The target was the Tox-PL-2 domain-containing protein of Neolewinella lacunae, possibly a single domain of it: MQEWHNFLVGGLGVVVHNNYGVLQNIIDGISDATKQYHKKYMCKEYGTALREYLIQNGEANPKAVIFRLFDMNGNRAQMRIYHNGEEIATNGLHVGTPINGKMFDNMNPNGMDVDEWLSKFEYPPHLKLKPDVIDASQVINSFY

The starting design was an 84-residue minibinder: MKVIVRLFPETKSAEKVKEKLFRLAVEVAGDINAKKAYRLFKKELPDLGVKIKKVEKGEVNGVTYLFIDLKFKGKRYFAFAAFS

Structure prediction before any mutation:
Amino acid sequence: MQEWHNFLVGGLGVVVHNNYGVLQNIIDGISDATKQYHKKYMCKEYGTALREYLIQNGEANPKAVIFRLFDMNGNRAQMRIYHNGEEIATNGLHVGTPINGKMFDNMNPNGMDVDEWLSKFEYPPHLKLKPDVIDASQVINSFY
Amino acid sequence: MKVIVRLFPETKSAEKVKEKLFRLAVEVAGDINAKKAYRLFKKELPDLGVKIKKVEKGEVNGVTYLFIDLKFKGKRYFAFAAFS
Repeated sequence: MQEWHNFLVGGLGVVVHNNYGVLQNIIDGISDATKQYHKKYMCKEYGTALREYLIQNGEANPKAVIFRLFDMNGNRAQMRIYHNGEEIATNGLHVGTPINGKMFDNMNPNGMDVDEWLSKFEYPPHLKLKPDVIDASQVINSFY
Repeated sequence: MKVIVRLFPETKSAEKVKEKLFRLAVEVAGDINAKKAYRLFKKELPDLGVKIKKVEKGEVNGVTYLFIDLKFKGKRYFAFAAFS
């Protein structure tokens, strides 16, 4: 936890900045709009369904955050990632959608406070988990 | 060789399990083998109430890992042992 925050200090503020001002009635519909993707290993599918739902409800350009593991030499580490006690990735990649200060993903379809959500990542401490804020439309093309 | 062990979830009650996993990981560091590690862990950990479910070996970017699935006090835990 503490070491993870140290590796992400420069990127943490960027993660909490995106997709603000979404009306509560739109947020209340997220779980139903994404219901078939509330399963392990479906973060891309969840993110895609959520993007489409947000666009349908007036959000012109939703942002997503891809989290990628790297080694100390800057190479991608295709490593298992655990989050909140569950294995959520086998290849060192995960994606979530921050909305109004909460992170939404397949494992937290009703959102978790972004700081709390970030604190729950579990991976070897000599690796670095780096956030990459992108247009949600580009997640599929950037998921490497 | 440096050995790092992490056990998840991090609970106070499992600290002795993590400490013993570290010592056992050090024992296998000279010849890292998932089958031998499984047998050693399964032999040495039950006195702490641990049931070893699986041990796998992997290599990621030149670093060797053991991935350990276990139960302790009825709860699932997982661990990494990294050998660099």

The binder laid its strands and loops against two mostly looped stretches of the target, Asp71 to Gly85 and Glu122 to His126, which mix charged side chains with methionine, tyrosines and prolines. All structures, and all verdicts on whether binding rose, fell or held, were computed rather than measured. Each mutant was built on and compared with the template, the best design up to that point.

## Mutant 1: R23E+F78R

The binder's helical Arg23 had no steady target contact, while Phe78, on strand 4, packed against the target's Tyr82 and Gly85. Computed binding went up, and this mutant became the template. Arg78 still leaned on Tyr82, hydrogen-bonded to the Gly85 backbone and formed a salt bridge with the target's Glu122. That charge pairing may have helped, although Glu23, still out of contact, could have contributed.

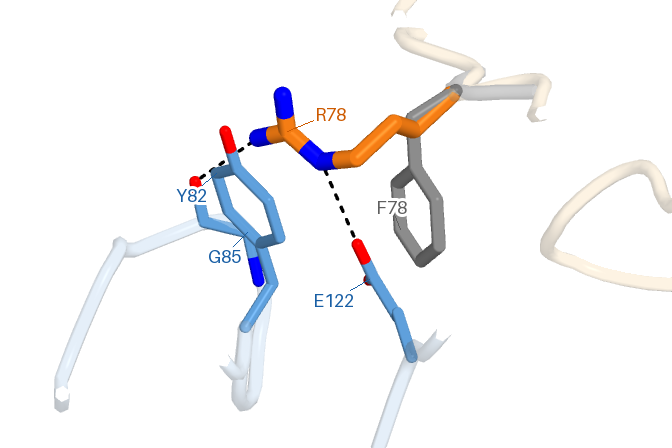
F78R near the target's Tyr82, Gly85 and Glu122 (blue), with the old side chain (gray) overlaid on the new (orange). In every panel, a dashed line is a polar contact in that particular model; only those that persist from model to model count as bonds in the text.

## Mutant 2: F67M+Y77R

On binder strand 3, Phe67 rested on the target's Met79 and Arg80; Tyr77, on strand 4, had no lasting contact. The mutant outperformed the template in silico and replaced it. Met67 packed on the target's Tyr82 instead, and Arg77 made no steady contact. The binder's Val63 and Ala82 now reached the target's His126, so flexible methionine may have let the sheet settle differently.

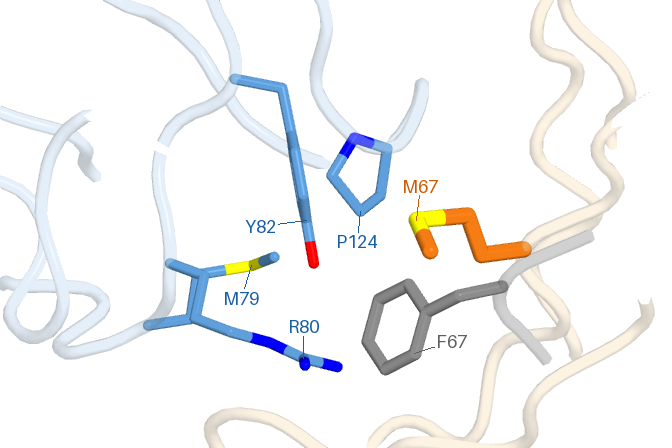
F67M with the target's Met79, Arg80, Tyr82 and Pro124.

## Mutant 3: E56Y

Glu56, on binder strand 2, formed a salt bridge with the target's Arg80. Tyrosine was predicted to be harmless, and the template stayed. Tyr56 found no steady partner, suggesting that the bridge added little, as is common when water competes for the charges.

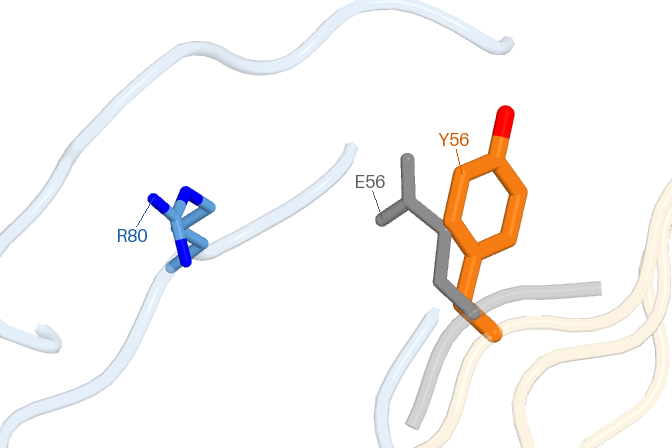
E56Y beside the target's Arg80.

## Mutant 4: I4E+F8R

Ile4, on binder strand 1, touched the target's Pro125, and Phe8, in the following loop, packed on Glu122. Computed binding rose sharply, and both substitutions were carried forward. Glu4 still touched Pro125. Arg8 kept the Glu122 contact and hydrogen-bonded to the target's Phe121 backbone, which phenylalanine's ring cannot do. The binder's Arg6 also bonded to the backbone of Tyr123 and Pro124. These polar links were a plausible source of the gain, though neither substitution was tested alone.

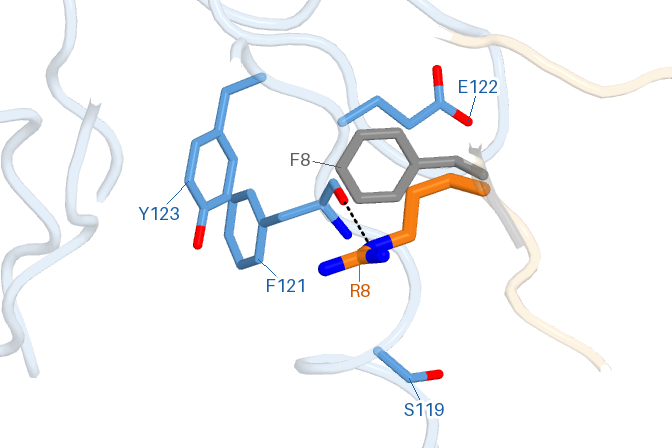
F8R with the target's Ser119, Phe121, Glu122 and Tyr123.

## Mutant 5: R78V+F80V

On binder strand 4, Arg78 engaged the target's Tyr82 and Glu122, while Phe80 covered Glu122, Tyr123 and Pro124. This mutant badly underperformed in silico and was dropped. It could not be placed reliably on the target; shortening both side chains probably hollowed out the middle of the interface.

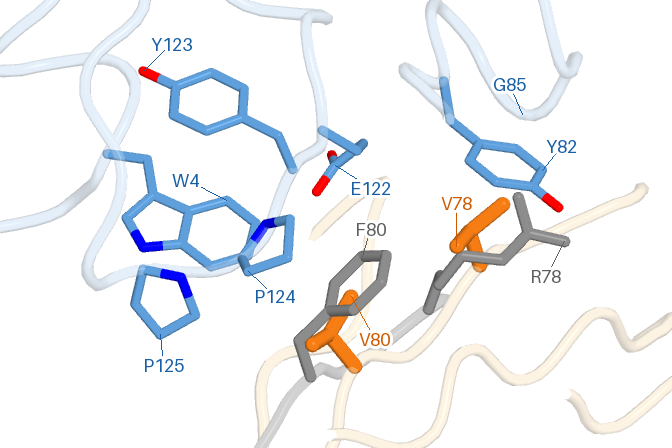
R78V+F80V with the target's Tyr82, Glu122, Tyr123 and Pro124.

## Mutant 6: R8K+A82L

The binder's Arg8 bonded to the target's Phe121 backbone and packed on Glu122; Ala82, on strand 4, touched Pro125 and His126. Computed binding held steady, leaving the template in place. Lys8 bonded to the target's Ser119 backbone instead, and Leu82 kept alanine's partners. Apparently another long, positive donor could serve at position 8, and position 82 had room for leucine.

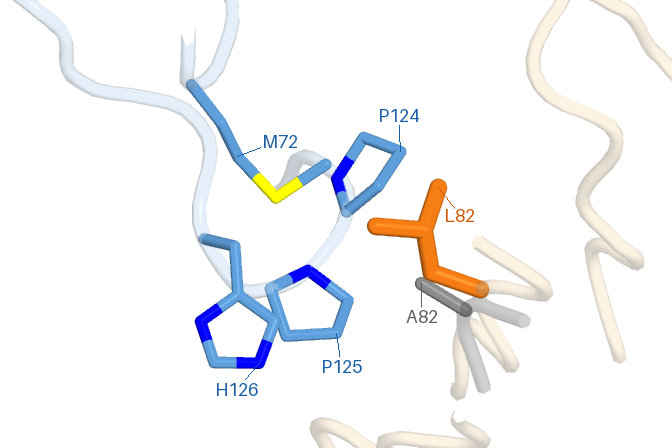
A82L near the target's Pro124, Pro125 and His126.

## Mutant 7: R8V+Y65R

The binder's Arg8 lay against the target's Phe121 and Glu122, and Tyr65, on strand 3, packed on Met79 and Pro124. The pair was predicted to be very harmful and was discarded. No trustworthy complex emerged. Valine cannot donate a side-chain hydrogen bond, and arginine brought charge to a nonpolar patch, so either could have been responsible.

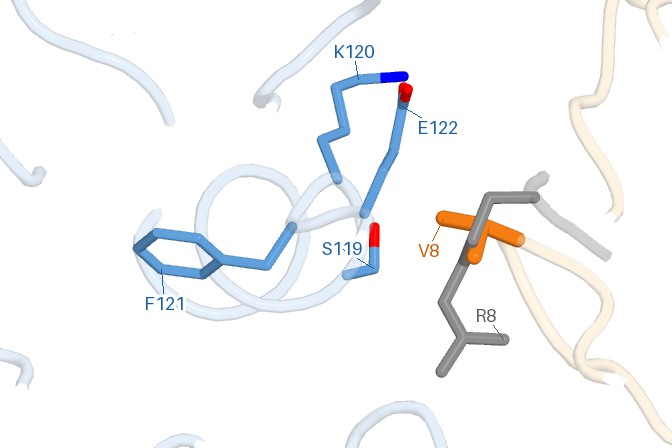
R8V with the target's Ser119 to Glu122.

## Mutant 8: A82T

The binder's Ala82 sat against the target's Pro125 and His126. With threonine, computed binding went down, so alanine stayed. Thr82 touched the same residues, and the contacts offered no clear explanation. Since leucine had been tolerated in mutant 6, polarity or branching near the backbone seemed likelier causes than size.

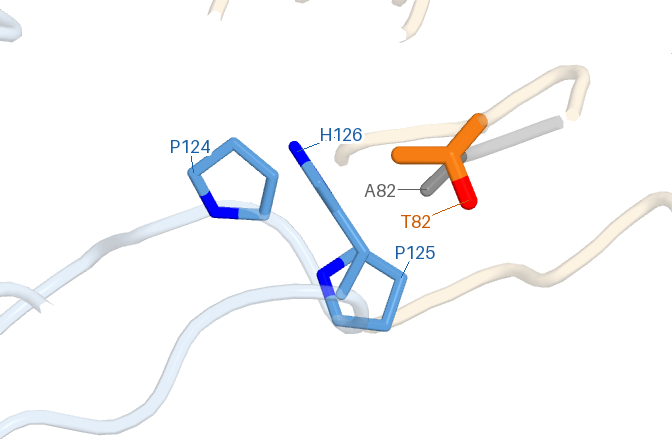
A82T beside the target's Pro124, Pro125 and His126.

## Mutant 9: V5G+R6Q

On binder strand 1, Val5 only grazed the target's Pro125. Arg6 packed on Tyr123 and Pro125 and bonded to the backbone of Tyr123 and Pro124. Computed binding fell steeply, and the mutant was set aside. Gln6 retained only Pro125, and the binder shifted, breaking its Arg78 salt bridge to Glu122. Losing arginine's hydrogen bonds probably mattered, but glycine may also have loosened the strand.

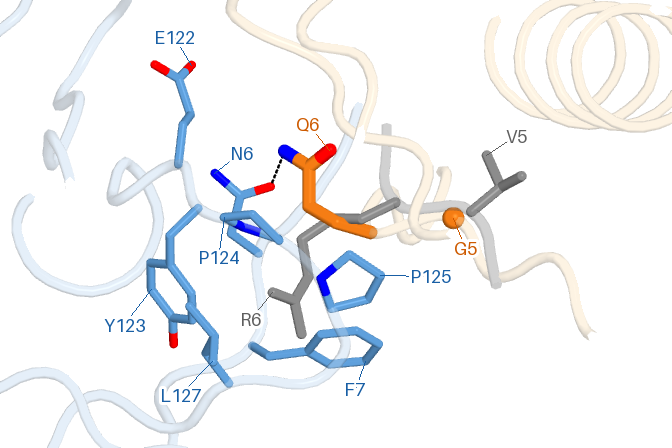
V5G+R6Q with the target's Tyr123, Pro124 and Pro125.

## Mutant 10: R76A+R78A

In the template, the binder's Arg76 and Arg78, both on strand 4, formed salt bridges with the target's Glu122, and Arg78 also packed on Tyr82. The double alanine mutant underperformed by a wide margin in silico and was not kept. Its placement was uncertain, perhaps because charge pairing and packing had been removed together.

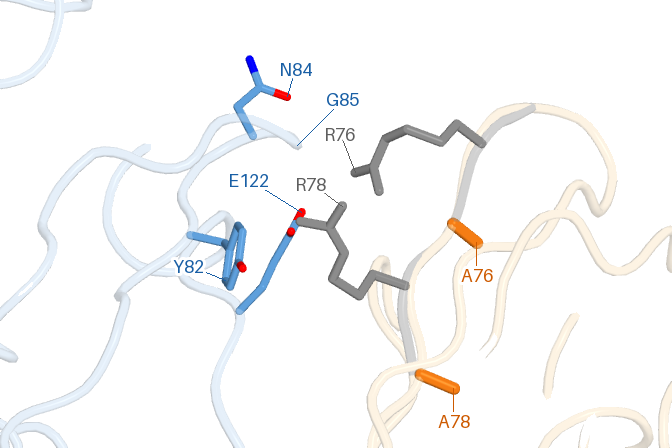
R76A+R78A, laid onto the template's pose, with the target's Tyr82, Gly85 and Glu122.

## Mutant 11: N61F+A82T

Asn61, in a binder loop, hydrogen-bonded to the target's Asp71 and to the backbone of the target's Arg76; the binder's Ala82 touched Pro125 and His126. The combination was predicted to be severely harmful and was rejected. Phe61 packed on the target's Asp71, Asn75, Arg76 and Ala77 but lost the hydrogen bonds. A82T alone had cost less, suggesting that a ring was a poor replacement for the amide in this polar spot.

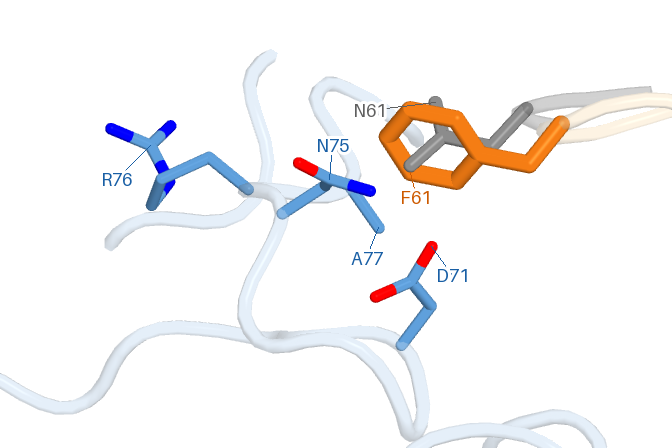
N61F with the target's Asp71, Asn75, Arg76 and Ala77.

## Mutant 12: E4A+E56K

The binder's Glu4 rested on the target's Pro125, and Glu56 paired with Arg80. In silico the mutant matched the template, which was retained. Ala4 still touched Pro125, while Lys56 had no steady contact. Neither acid seemed necessary, which pointed toward F8R as the main contributor in mutant 4.

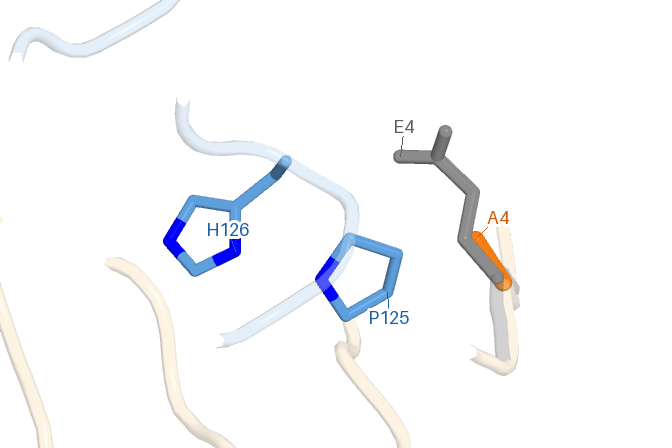
E4A near the target's Pro125 and His126.

## Mutant 13: E4S+V60T

The binder's Glu4 touched the target's Pro125, and Val60, on strand 2, packed on Ala77, Met79 and Leu127. These substitutions were predicted to be harmless but were not adopted. Ser4 stayed on Pro125. Thr60 kept Ala77 and Met79, lost Leu127 and gained a backbone hydrogen bond to His126. Its valine-like shape probably preserved the fit.

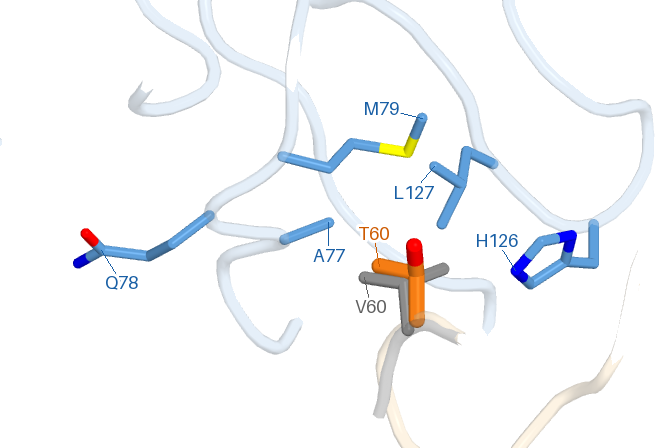
V60T with the target's Ala77, Met79, His126 and Leu127.

## Mutant 14: R78I

The binder's Arg78 packed on the target's Tyr82 and Glu122 and salt-bridged to the latter. Isoleucine was predicted to be helpful and entered the template. Ile78 packed on Tyr82, Gly85 and Glu122, hydrogen-bonding to Glu122 through its own backbone. The binder's Phe80 gained Tyr82, and Arg8 moved toward the target's Leu118 and Ser119. The salt bridge was thus dispensable in the model, and a snug hydrophobic fit apparently outweighed it.

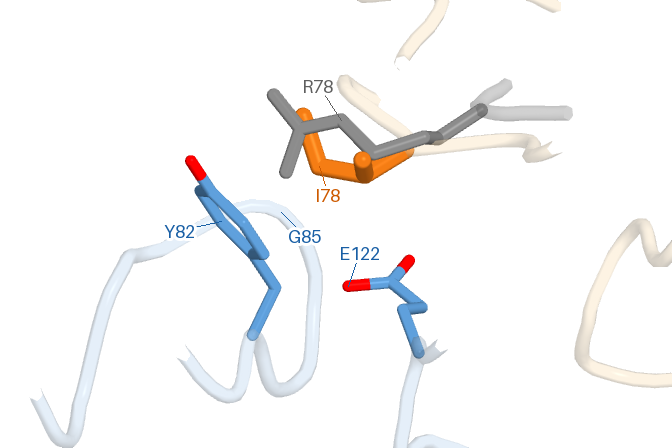
R78I with the target's Tyr82, Gly85 and Glu122.

## Mutant 15: Y65L

The binder's Tyr65 lay on the target's Met79 and Pro124. Leucine left computed binding about level, and tyrosine was kept. Leu65 held both contacts and added the target's His126, implying that nonpolar bulk sufficed without a ring or hydroxyl.

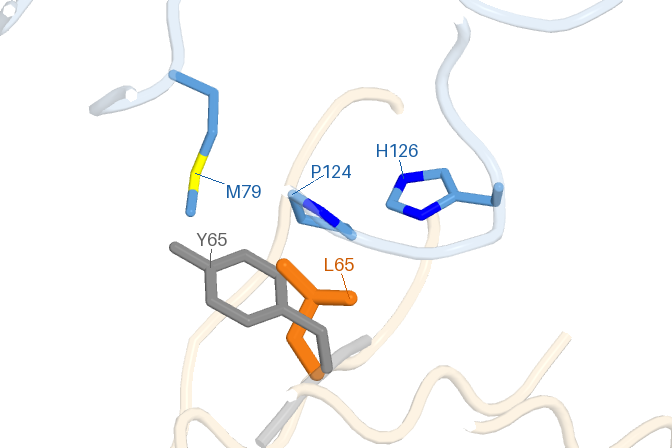
Y65L with the target's Met79, Pro124 and His126.

## Mutant 16: R6I+E56Q

The binder's Arg6 gripped the target's Tyr123 to Pro125 stretch, and Glu56 paired with Arg80. Computed binding dropped heavily, so the template stood. Gln56 hydrogen-bonded to the target's Arg80 and Glu87, but Ile6 touched only Pro125, and the binder shifted. Position 56 had tolerated other changes, so losing Arg6's hydrogen bonds to the target backbone was the likelier cause.

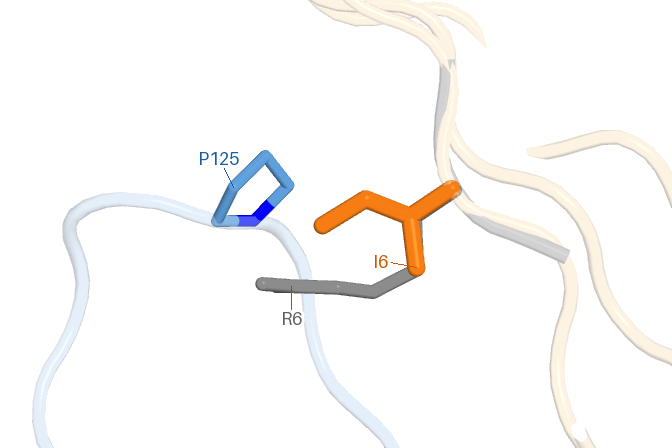
R6I near the target's Pro125, with the old binder laid onto the new pose.

## What the target wants

The best design, mutant 14, carried I4E+F8R+R23E+F67M+Y77R+F78I and far outperformed the start in silico, with a confidently modelled interface.

Its sequence was: MKVEVRLRPETKSAEKVKEKLFELAVEVAGDINAKKAYRLFKKELPDLGVKIKKVEKGEVNGVTYLMIDLKFKGKRRIAFAAFS

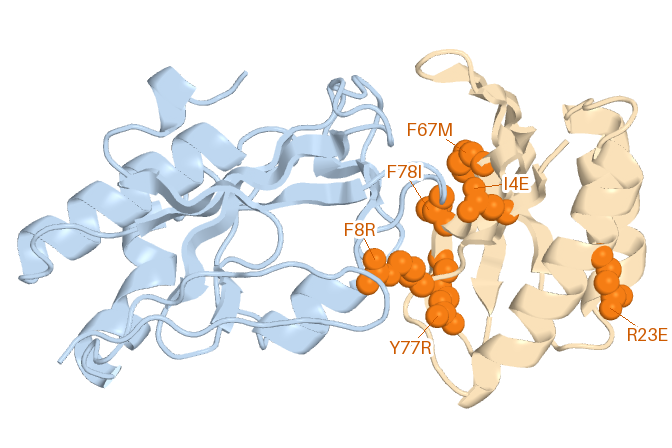
The final complex, with the target pale blue, the binder pale orange and side chains changed from the start as orange spheres.

The predictions favored long, positive donors reaching the target's backbone between Leu118 and Pro124: arginine at binder position 6, and arginine or lysine at 8. Beside them, they favored a hydrophobic center, with the binder's Ile78 and Phe80 over the target's Tyr82 and Glu122 to Pro124, and tyrosine or leucine at 65 against Met79 and Pro124. The binder's Asn61 suited the polar spot at the target's Asp71, and alanine or leucine suited binder position 82. Binder positions 4 and 56 were permissive, and 60 accepted threonine.

The predictions argued against threonine at binder position 82. Less certainly, since the evidence came from paired substitutions, they disfavored replacing Arg6 or Asn61, placing valine at 8 or charge at 65, and shrinking Arg76 or Phe80 together with residue 78.